Antibody recognition of a helical surface on the MON2 homolog

The target, the MON2 homolog protein from Obtectomera, presents a helical surface on which leucines, alanines and aromatic rings lie among glutamates, a lysine and an arginine. A binder must cover the nonpolar groups without stranding the charged ones away from water or a hydrogen-bonding partner. The binder here is an antibody Fv. All structures and binding effects are computed, not measured, and may be mistaken.

Target sequence: MSALSAMLSRVFESSKNLDNVALHHLIDALCKLSNEAMELAYSNREPSLFAVAKLLETGLANMHRIEVMWRPITNHLLEVCQHPHIRMREWGVEAITYLVQAAFQYHHNNPHLVTEVCMNYVI

Starting Fv: VH: EVQLQQSGPELVKPGASVKISCKASGYSFLIYKLHWVKQSHGKSLEWVGYTDAVLGKAGYNQKFKSKATLTLDNSSRTAYMELRSLTSEDSAVYYCVRSHILPSSPGFDYWGQGTTLTVSS VL: DIKMTQSPSSMYASLGERVTITCKASQGISSYLSWFQQKPGKSPKTLIYRASSLFDGVPSRFSGSGSGQDYSLTISSLEYEDMGIYYCLQDYKKPATFGAGTKLELK

The two are predicted to dock like this:
Amino acid sequence: MSALSAMLSRVFESSKNLDNVALHHLIDALCKLSNEAMELAYSNREPSLFAVAKLLETGLANMHRIEVMWRPITNHLLEVCQHPHIRMREWGVEAITYLVQAAFQYHHNNPHLVTEVCMNYVI
Amino acid sequence: EVQLQQSGPELVKPGASVKISCKASGYSFLIYKLHWVKQSHGKSLEWVGYTDAVLGKAGYNQKFKSKATLTLDNSSRTAYMELRSLTSEDSAVYYCVRSHILPSSPGFDYWGQGTTLTVSS
Amino acid sequence: DIKMTQSPSSMYASLGERVTITCKASQGISSYLSWFQQKPGKSPKTLIYRASSLFDGVPSRFSGSGSGQDYSLTISSLEYEDMGIYYCLQDYKKPATFGAGTKLELK
């Protein structure tokens, strides 16, 4: 875990510099890691925040290309919101809420972009 | 490795101002807030306020709003607290401490080493 | 402001003894309560968050419980290294507020 965490932390610090294909691979890897953590949380009193926090960080670092990263990240966080463990659900809701706030602040001069991206997956 | 490295001790005269720094390293800066806490006489702890890297805001304990100015330089990963119009009541150890931006995450988890401020004539 | 009342203000206890420290909030804080340990000349260290969750690297002899306004920290079997001052903190409503501390001394 610590070796993987160190590798992912270096990638996250520069994720804004990844091309769109590499960014999607990073997001997919984080979602898989999150799924493994959610499976373990069924038997664990202290679920891991790591993958949810890194998905949040990746979204925050890539607000300039919100249309690329928004659906993959928030679709997974919505799955986290449905987890039987209360702590996981709280983290999912809070992460999505913070991402929406950050998106509107980053794109304050073009809020139509944010509402188009955010509202489309709600339906 | 998470580290919050604070600036060194300060000895200042009444009426002056001081600026204390807290340099953050070893963690995902965007997903944590940095807070300041005052400890008087090795006992009472008081929350001064916080800074937020992403939403670009500071929040203050009303008690300290006229005394302290909290700023954050994202590029250097450094939080600053300026204390003005110093009196002997401002003599204390000041800590920076981080908390996750998600309210249900661990609150204050890693503390700086503290900065001792002595206000003396 | 939410007032945090810690009890006792100080206590003596023997090695191996079960120790309980309490913290009462002036209003409900929905388990937004943390516990810290501070040794002389050192910065505080986090023990418990969200009332009952053990922070990473903290020995399992520490536990937290409570809800609403009433919270406690328990050390199941006191060790020499557990000497120090213990603080609670609520971060439910701003300003975040600390208890006055409980000094724990060995007999």

Numbering is sequential along each chain. H: and L: mark the antibody's heavy and light chains, and unprefixed residues belong to the target.

The heavy chain makes most of the starting interface. Its CDR-H1 loop lies along Ala53 to Glu57, CDR-H2 meets Leu60, Tyr98, Gln101 and Gln105, and CDR-H3 spans Leu49, Leu56 and the stretch from Glu90 to Tyr98. The light chain reaches Arg87. Each mutant is made from, and compared with, the best design so far, called the working design.

(1) The mutant H:I101T with L:S53W gives predicted affinity at about parity. In CDR-H3, H:Ile101 touches Leu56 and Tyr98, while the smaller threonine keeps only Tyr98. In CDR-L2, tryptophan exchanges the serine's hydrogen bond to Arg87 for packing against Arg87 and Glu46. Nearby, H:Leu30 and H:Leu102 add nonpolar contacts and H:Ser104 loses its bond to Glu90. Gains and losses may cancel, and the starting Fv remains the working design.

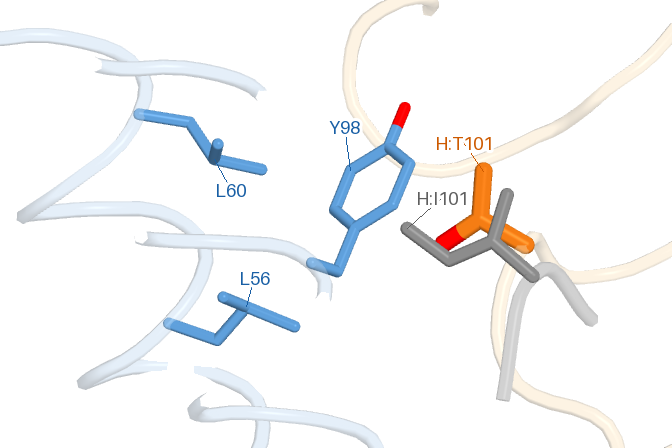
H:I101T beside Leu56, Leu60 and Tyr98, with the old side chain gray, the new one orange and target residues blue. The close-ups each come from a single predicted structure, whose polar contacts are dashed; some don't hold up in repeat predictions, and the text doesn't count them.

(2) What H:S28H with L:Y49R does to predicted binding is reduce it sharply. H:Ser28, in CDR-H1, hydrogen-bonds to Lys54 and Glu57, and framework residue L:Tyr49 grazes Arg87. The mutant cannot be placed reliably on the target. Histidine may fit the serine's niche poorly, and arginine may repel Arg87, but the two effects cannot be separated.

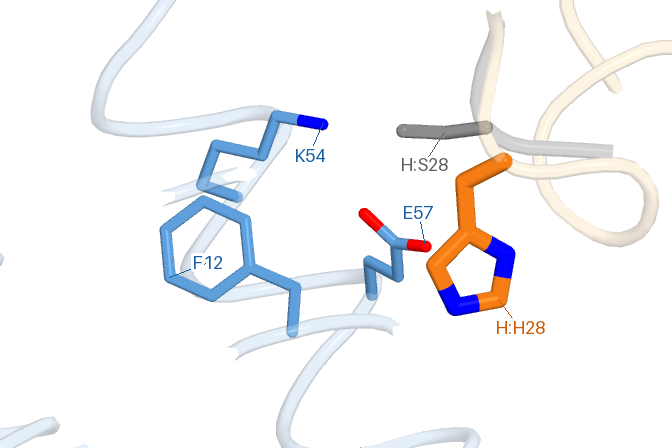
H:S28H near Phe12, Lys54 and Glu57, with the mutant laid onto the earlier design's pose.

(3) The H:S105T mutant is predicted to lose much affinity. This CDR-H3 serine only brushes Leu49 and Trp91, whereas threonine rests against Leu49. The contacts do not explain so large a loss, though a branched side chain could disturb the loop's shape.

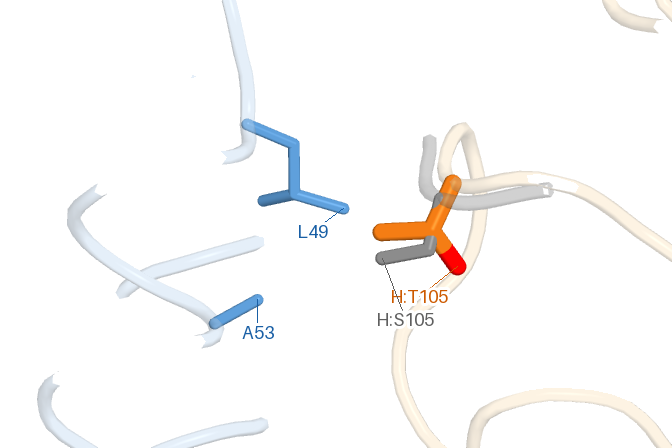
H:S105T near Leu49 and Ala53, with the old binder laid onto the new pose.

(4) Together, H:L55I and H:L102F greatly destabilize the modelled complex. H:Leu55, in CDR-H2, lies against Tyr98 and Gln101 and bonds to Gln105 through its backbone. H:Leu102, in CDR-H3, fits among Leu56, Glu94 and Ala95. No dependable pose emerges for the mutant. Both replacements remain nonpolar, so shape is the likelier problem at one or both sites.

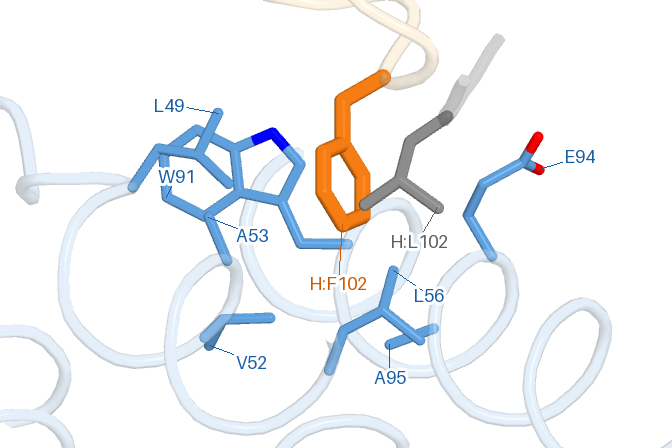
H:L102F among Leu49, Val52, Ala53, Leu56, Trp91, Glu94 and Ala95.

(5) Binding after H:H100V is predicted to be far weaker. The CDR-H3 histidine lies against Leu49, and with valine the binding mode becomes uncertain. Although valine is more hydrophobic, it is short and branched, and may lack the reach or flat face of the ring.

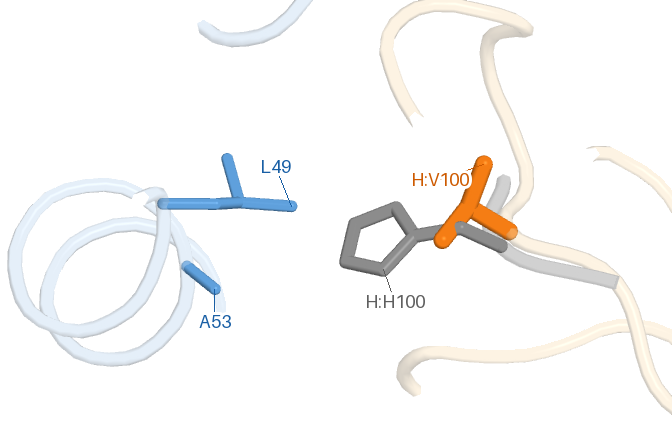
H:H100V near Leu49 and Ala53, with the mutant laid onto the earlier design's pose.

(6) The pair H:L55G and L:S53G brings a large loss of predicted affinity. Glycine removes both the leucine side chain that covers Tyr98 and Gln101 and the serine hydroxyl that bonds to Arg87. The mutant finds no well-defined position. Lost contacts and more flexible loops could both contribute.

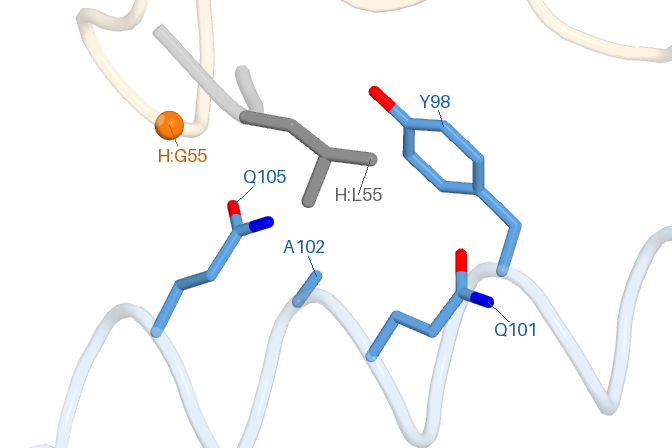
H:L55G beside Tyr98, Gln101, Ala102 and Gln105.

(7) The effect of H:P103I on predicted binding is to reduce it. Proline and isoleucine both touch Glu94 from CDR-H3, while neighboring H:Ser104 trades a hydrogen bond to Glu90 for one to Trp91. The contacts give no clear cause, but a larger nonpolar group may be a poor neighbor for a carboxylate.

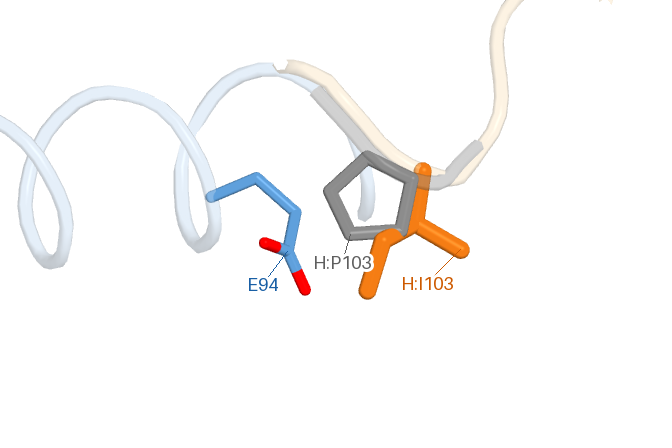
H:P103I beside Glu94.

(8) The H:H100F mutant gains predicted affinity. Phenylalanine keeps the histidine's contact with Leu49 and extends to Ala53, and H:Leu102 now also meets Trp91. Given the result with valine, this nonpolar patch seems to favor a side chain that is both hydrophobic and broad. The mutant becomes the working design.

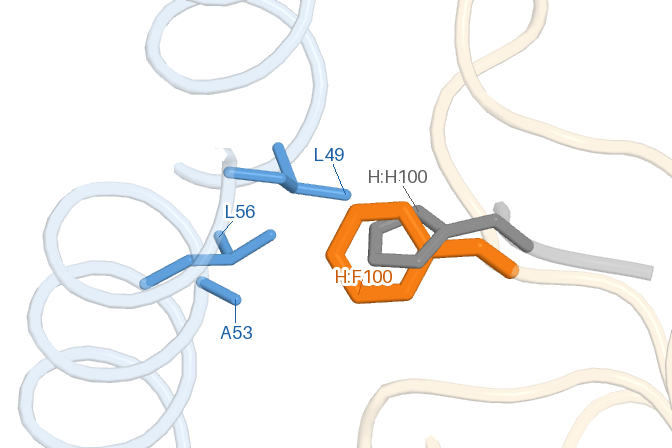
H:H100F against Leu49, Ala53 and Leu56.

(9) Combining H:Y27S with H:F100D severely destabilizes the modelled complex. H:Tyr27, in CDR-H1, has no persistent target contact, while H:Phe100 covers Leu49 and Ala53. The mutant's placement is unresolved. Putting a carboxylate on that nonpolar patch should be costly, although the tyrosine may also matter as support for its loop.

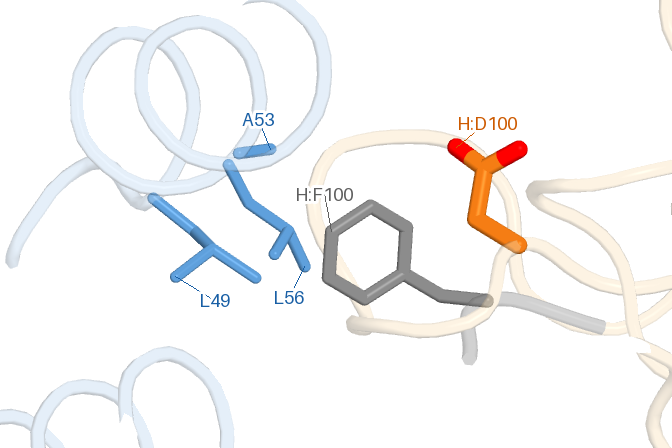
H:F100D near Leu49, Ala53 and Leu56.

(10) Predicted binding after H:I101Y with H:S104R is much weaker. H:Ile101 lies against Leu56 and Tyr98. H:Ser104 hydrogen-bonds to Glu90 and Glu94, and through its backbone to Trp91 and Glu94. Arginine might seem a natural partner for the glutamates, yet no trustworthy pose results. Either larger side chain may crowd this closely fitted loop.

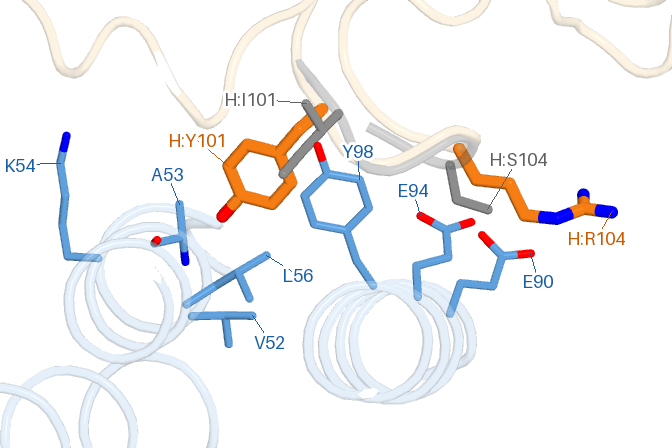
H:S104R and H:I101Y among Val52, Ala53, Lys54, Leu56, Glu90, Glu94 and Tyr98.

(11) With H:S28I, predicted affinity falls steeply. Isoleucine still touches Lys54 and Glu57 but cannot make the serine's hydrogen bonds, and H:Val54 also loses its backbone bond to Gln105. The likely cost is that charged groups are covered without a polar partner in return.

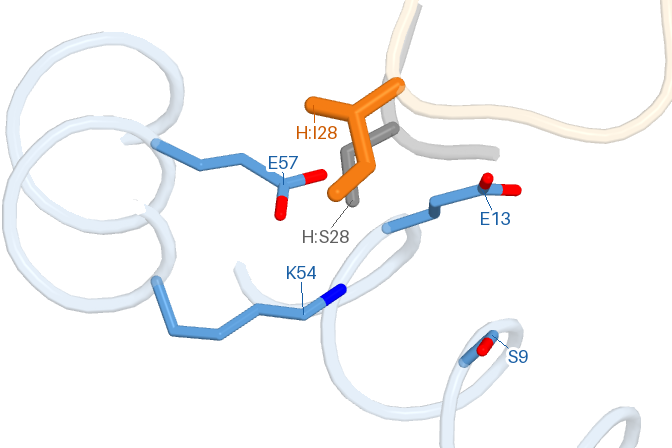
H:S28I near Ser9, Glu13, Lys54 and Glu57.

(12) What H:D52R with L:S53D does to modelled binding is weaken it. In CDR-H2, H:Asp52 hydrogen-bonds to Tyr98, which arginine merely skims. L:Ser53 is only marginally in contact with Arg87 here, and aspartate forms no lasting contact despite its complementary charge. The lost bond to Tyr98 is a plausible, though unisolated, cause.

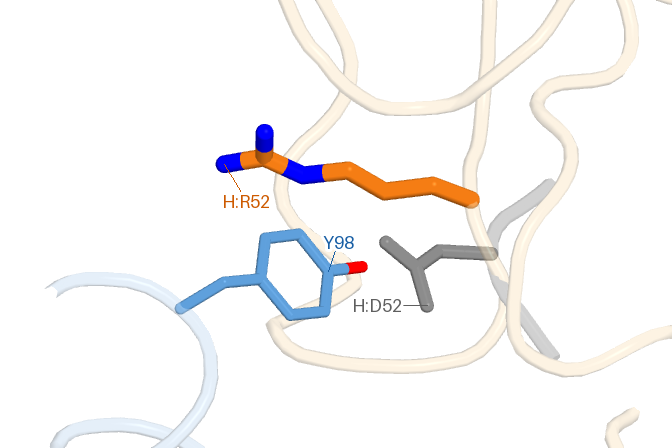
H:D52R beside Tyr98.

(13) The mutant carrying H:P103K and H:S105A gains predicted affinity. Where proline simply touches Glu94, lysine makes a backbone hydrogen bond to it, consistent with freeing the amide NH that proline lacks. Isoleucine has that NH too but shows no such bond, so lysine's shape or charge may matter. H:Ala105 brushes Leu49 and Trp91 as serine does, and H:Ser104 loses its bond to Glu90. Neither replacement can be credited alone, and both enter the working design.

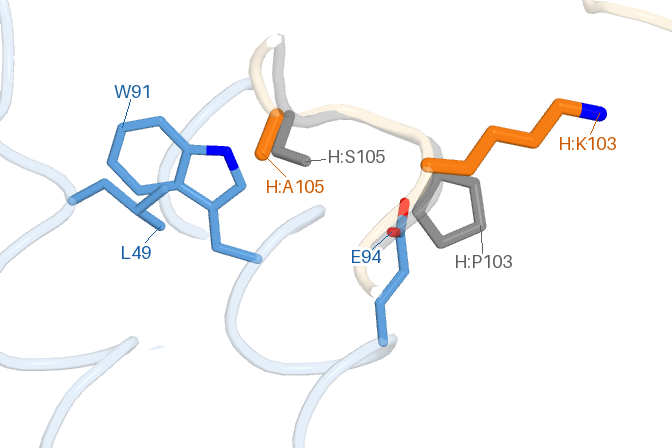
H:S105A and H:P103K near Leu49, Trp91 and Glu94.

(14) The replacements H:L55Y and H:L102Y markedly destabilize the computed complex. In the working design, H:Leu55 covers Tyr98, Gln101 and Ala102, and H:Leu102 nestles among Leu56, Trp91, Glu94 and Ala95. With tyrosines, the Fv has no convincing placement. As in mutant 4, a ring at H:102 may be too bulky, but H:55 changes in both cases.

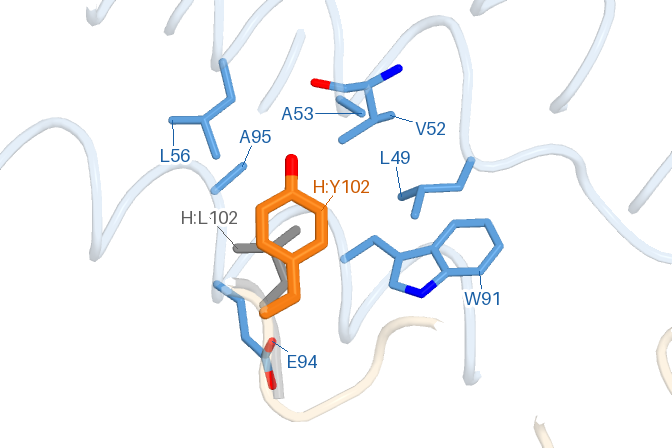
H:L102Y among Leu49, Val52, Ala53, Leu56, Trp91, Glu94 and Ala95.

(15) Binding after H:I101M with L:Y49L is expected to be weaker. Methionine keeps Leu56 and Tyr98 and also reaches Leu60, while leucine gives up the tyrosine's faint contact with Arg87. Elsewhere H:Leu30 leaves Ala61, H:Ile31 leaves Ala53, and a hydrogen bond from L:Ser53 to Arg87 is lost. The local gain appears to be outweighed by poorer seating of other loops.

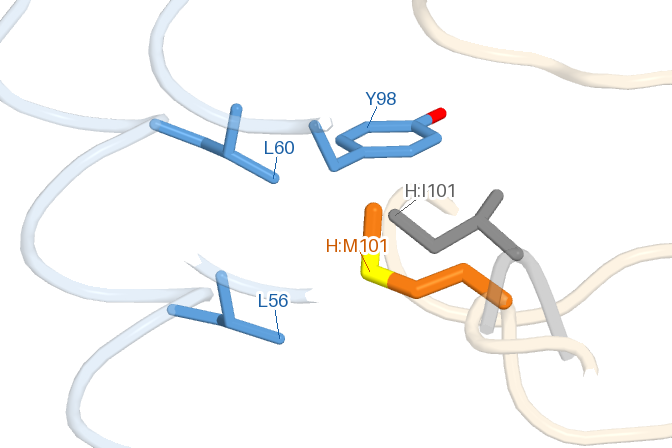
H:I101M beside Leu56, Leu60 and Tyr98.

(16) The pair H:S28H and H:V54I gives a loss of predicted affinity. Histidine bonds to Glu57 and touches Glu13 but drops the serine's bond to Lys54. In CDR-H2, isoleucine keeps the valine's contacts with Leu60, Tyr98 and Ala102, without the backbone bond to Gln105. H:Arg77 gains a salt bridge to Glu13, yet H:Leu30 and H:Ile31 lose Ala61 and Ala53, suggesting an unfavorable shift of CDR-H1.

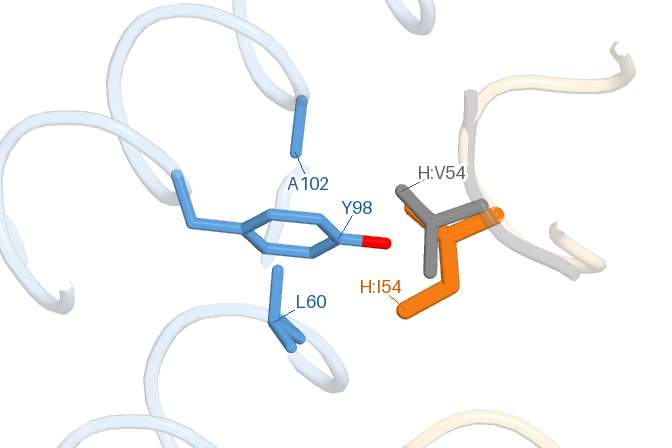
H:V54I beside Leu60, Tyr98 and Ala102.

(17) The effect of H:I31L with H:V54N on predicted binding is to improve it. In CDR-H1, leucine retains Ala53 and Glu57 and reaches Leu56, which isoleucine misses in the working design. Asparagine gives up the valine's contact with Ala102 and backbone bond to Gln105, but stays against Leu60 and Tyr98 and hydrogen-bonds to the tyrosine. Better nonpolar fit, the new bond or both may be responsible. Both replacements are carried forward.

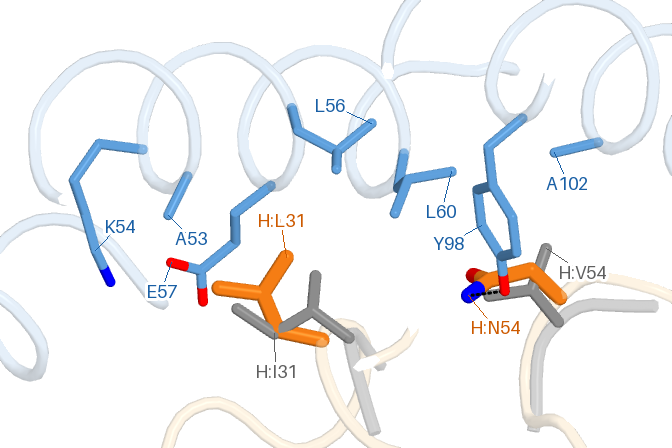
H:V54N and H:I31L among Ala53, Lys54, Leu56, Glu57, Leu60, Tyr98 and Ala102.

Mutant 17 is the best design overall, combining H:I31L, H:V54N, H:H100F, H:P103K and H:S105A. Its interface is modelled with confidence, and it is predicted to bind far better than the starting Fv.

Final Fv: VH: EVQLQQSGPELVKPGASVKISCKASGYSFLLYKLHWVKQSHGKSLEWVGYTDANLGKAGYNQKFKSKATLTLDNSSRTAYMELRSLTSEDSAVYYCVRSFILKSAPGFDYWGQGTTLTVSS VL: DIKMTQSPSSMYASLGERVTITCKASQGISSYLSWFQQKPGKSPKTLIYRASSLFDGVPSRFSGSGSGQDYSLTISSLEYEDMGIYYCLQDYKKPATFGAGTKLELK

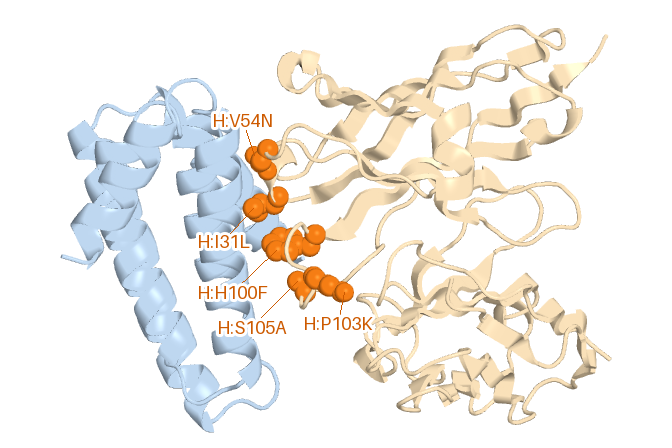
The whole final complex, with the target pale blue, the binder pale orange and side chains that differ from the start as orange spheres.

On this target, the predictions favor a fitted nonpolar core with polar partners around it. A hydrophobic ring at H:100 covers Leu49 and Ala53, the best-supported improvement because it is made alone. Aliphatic side chains at H:30, H:31, H:101 and H:102 cover Leu56, Leu60, Ala61 and Ala95, and leucine at H:55 lies over Tyr98, Gln101 and Ala102.

The favored polar partners are compact: serine at H:28 for Lys54 and Glu57, aspartate at H:52 and asparagine at H:54 for Tyr98, and serine at H:104 for Glu94. Lysine at H:103, bonded to Glu94 through its backbone, is favored in combination with alanine at H:105. The light chain contributes little, and L:Arg50 remains close to the like-charged Arg87.

The predictions argue against valine at H:100, threonine at H:105 and isoleucine at H:28 or H:103. With less certainty, since the evidence comes from paired replacements, they also disfavor aspartate at H:100, rings at H:101 or H:102, arginine at H:52 or H:104, and giving up leucine at H:55. Across the site, they favor side chains that match the local shape and polarity while leaving the neighboring loops in contact.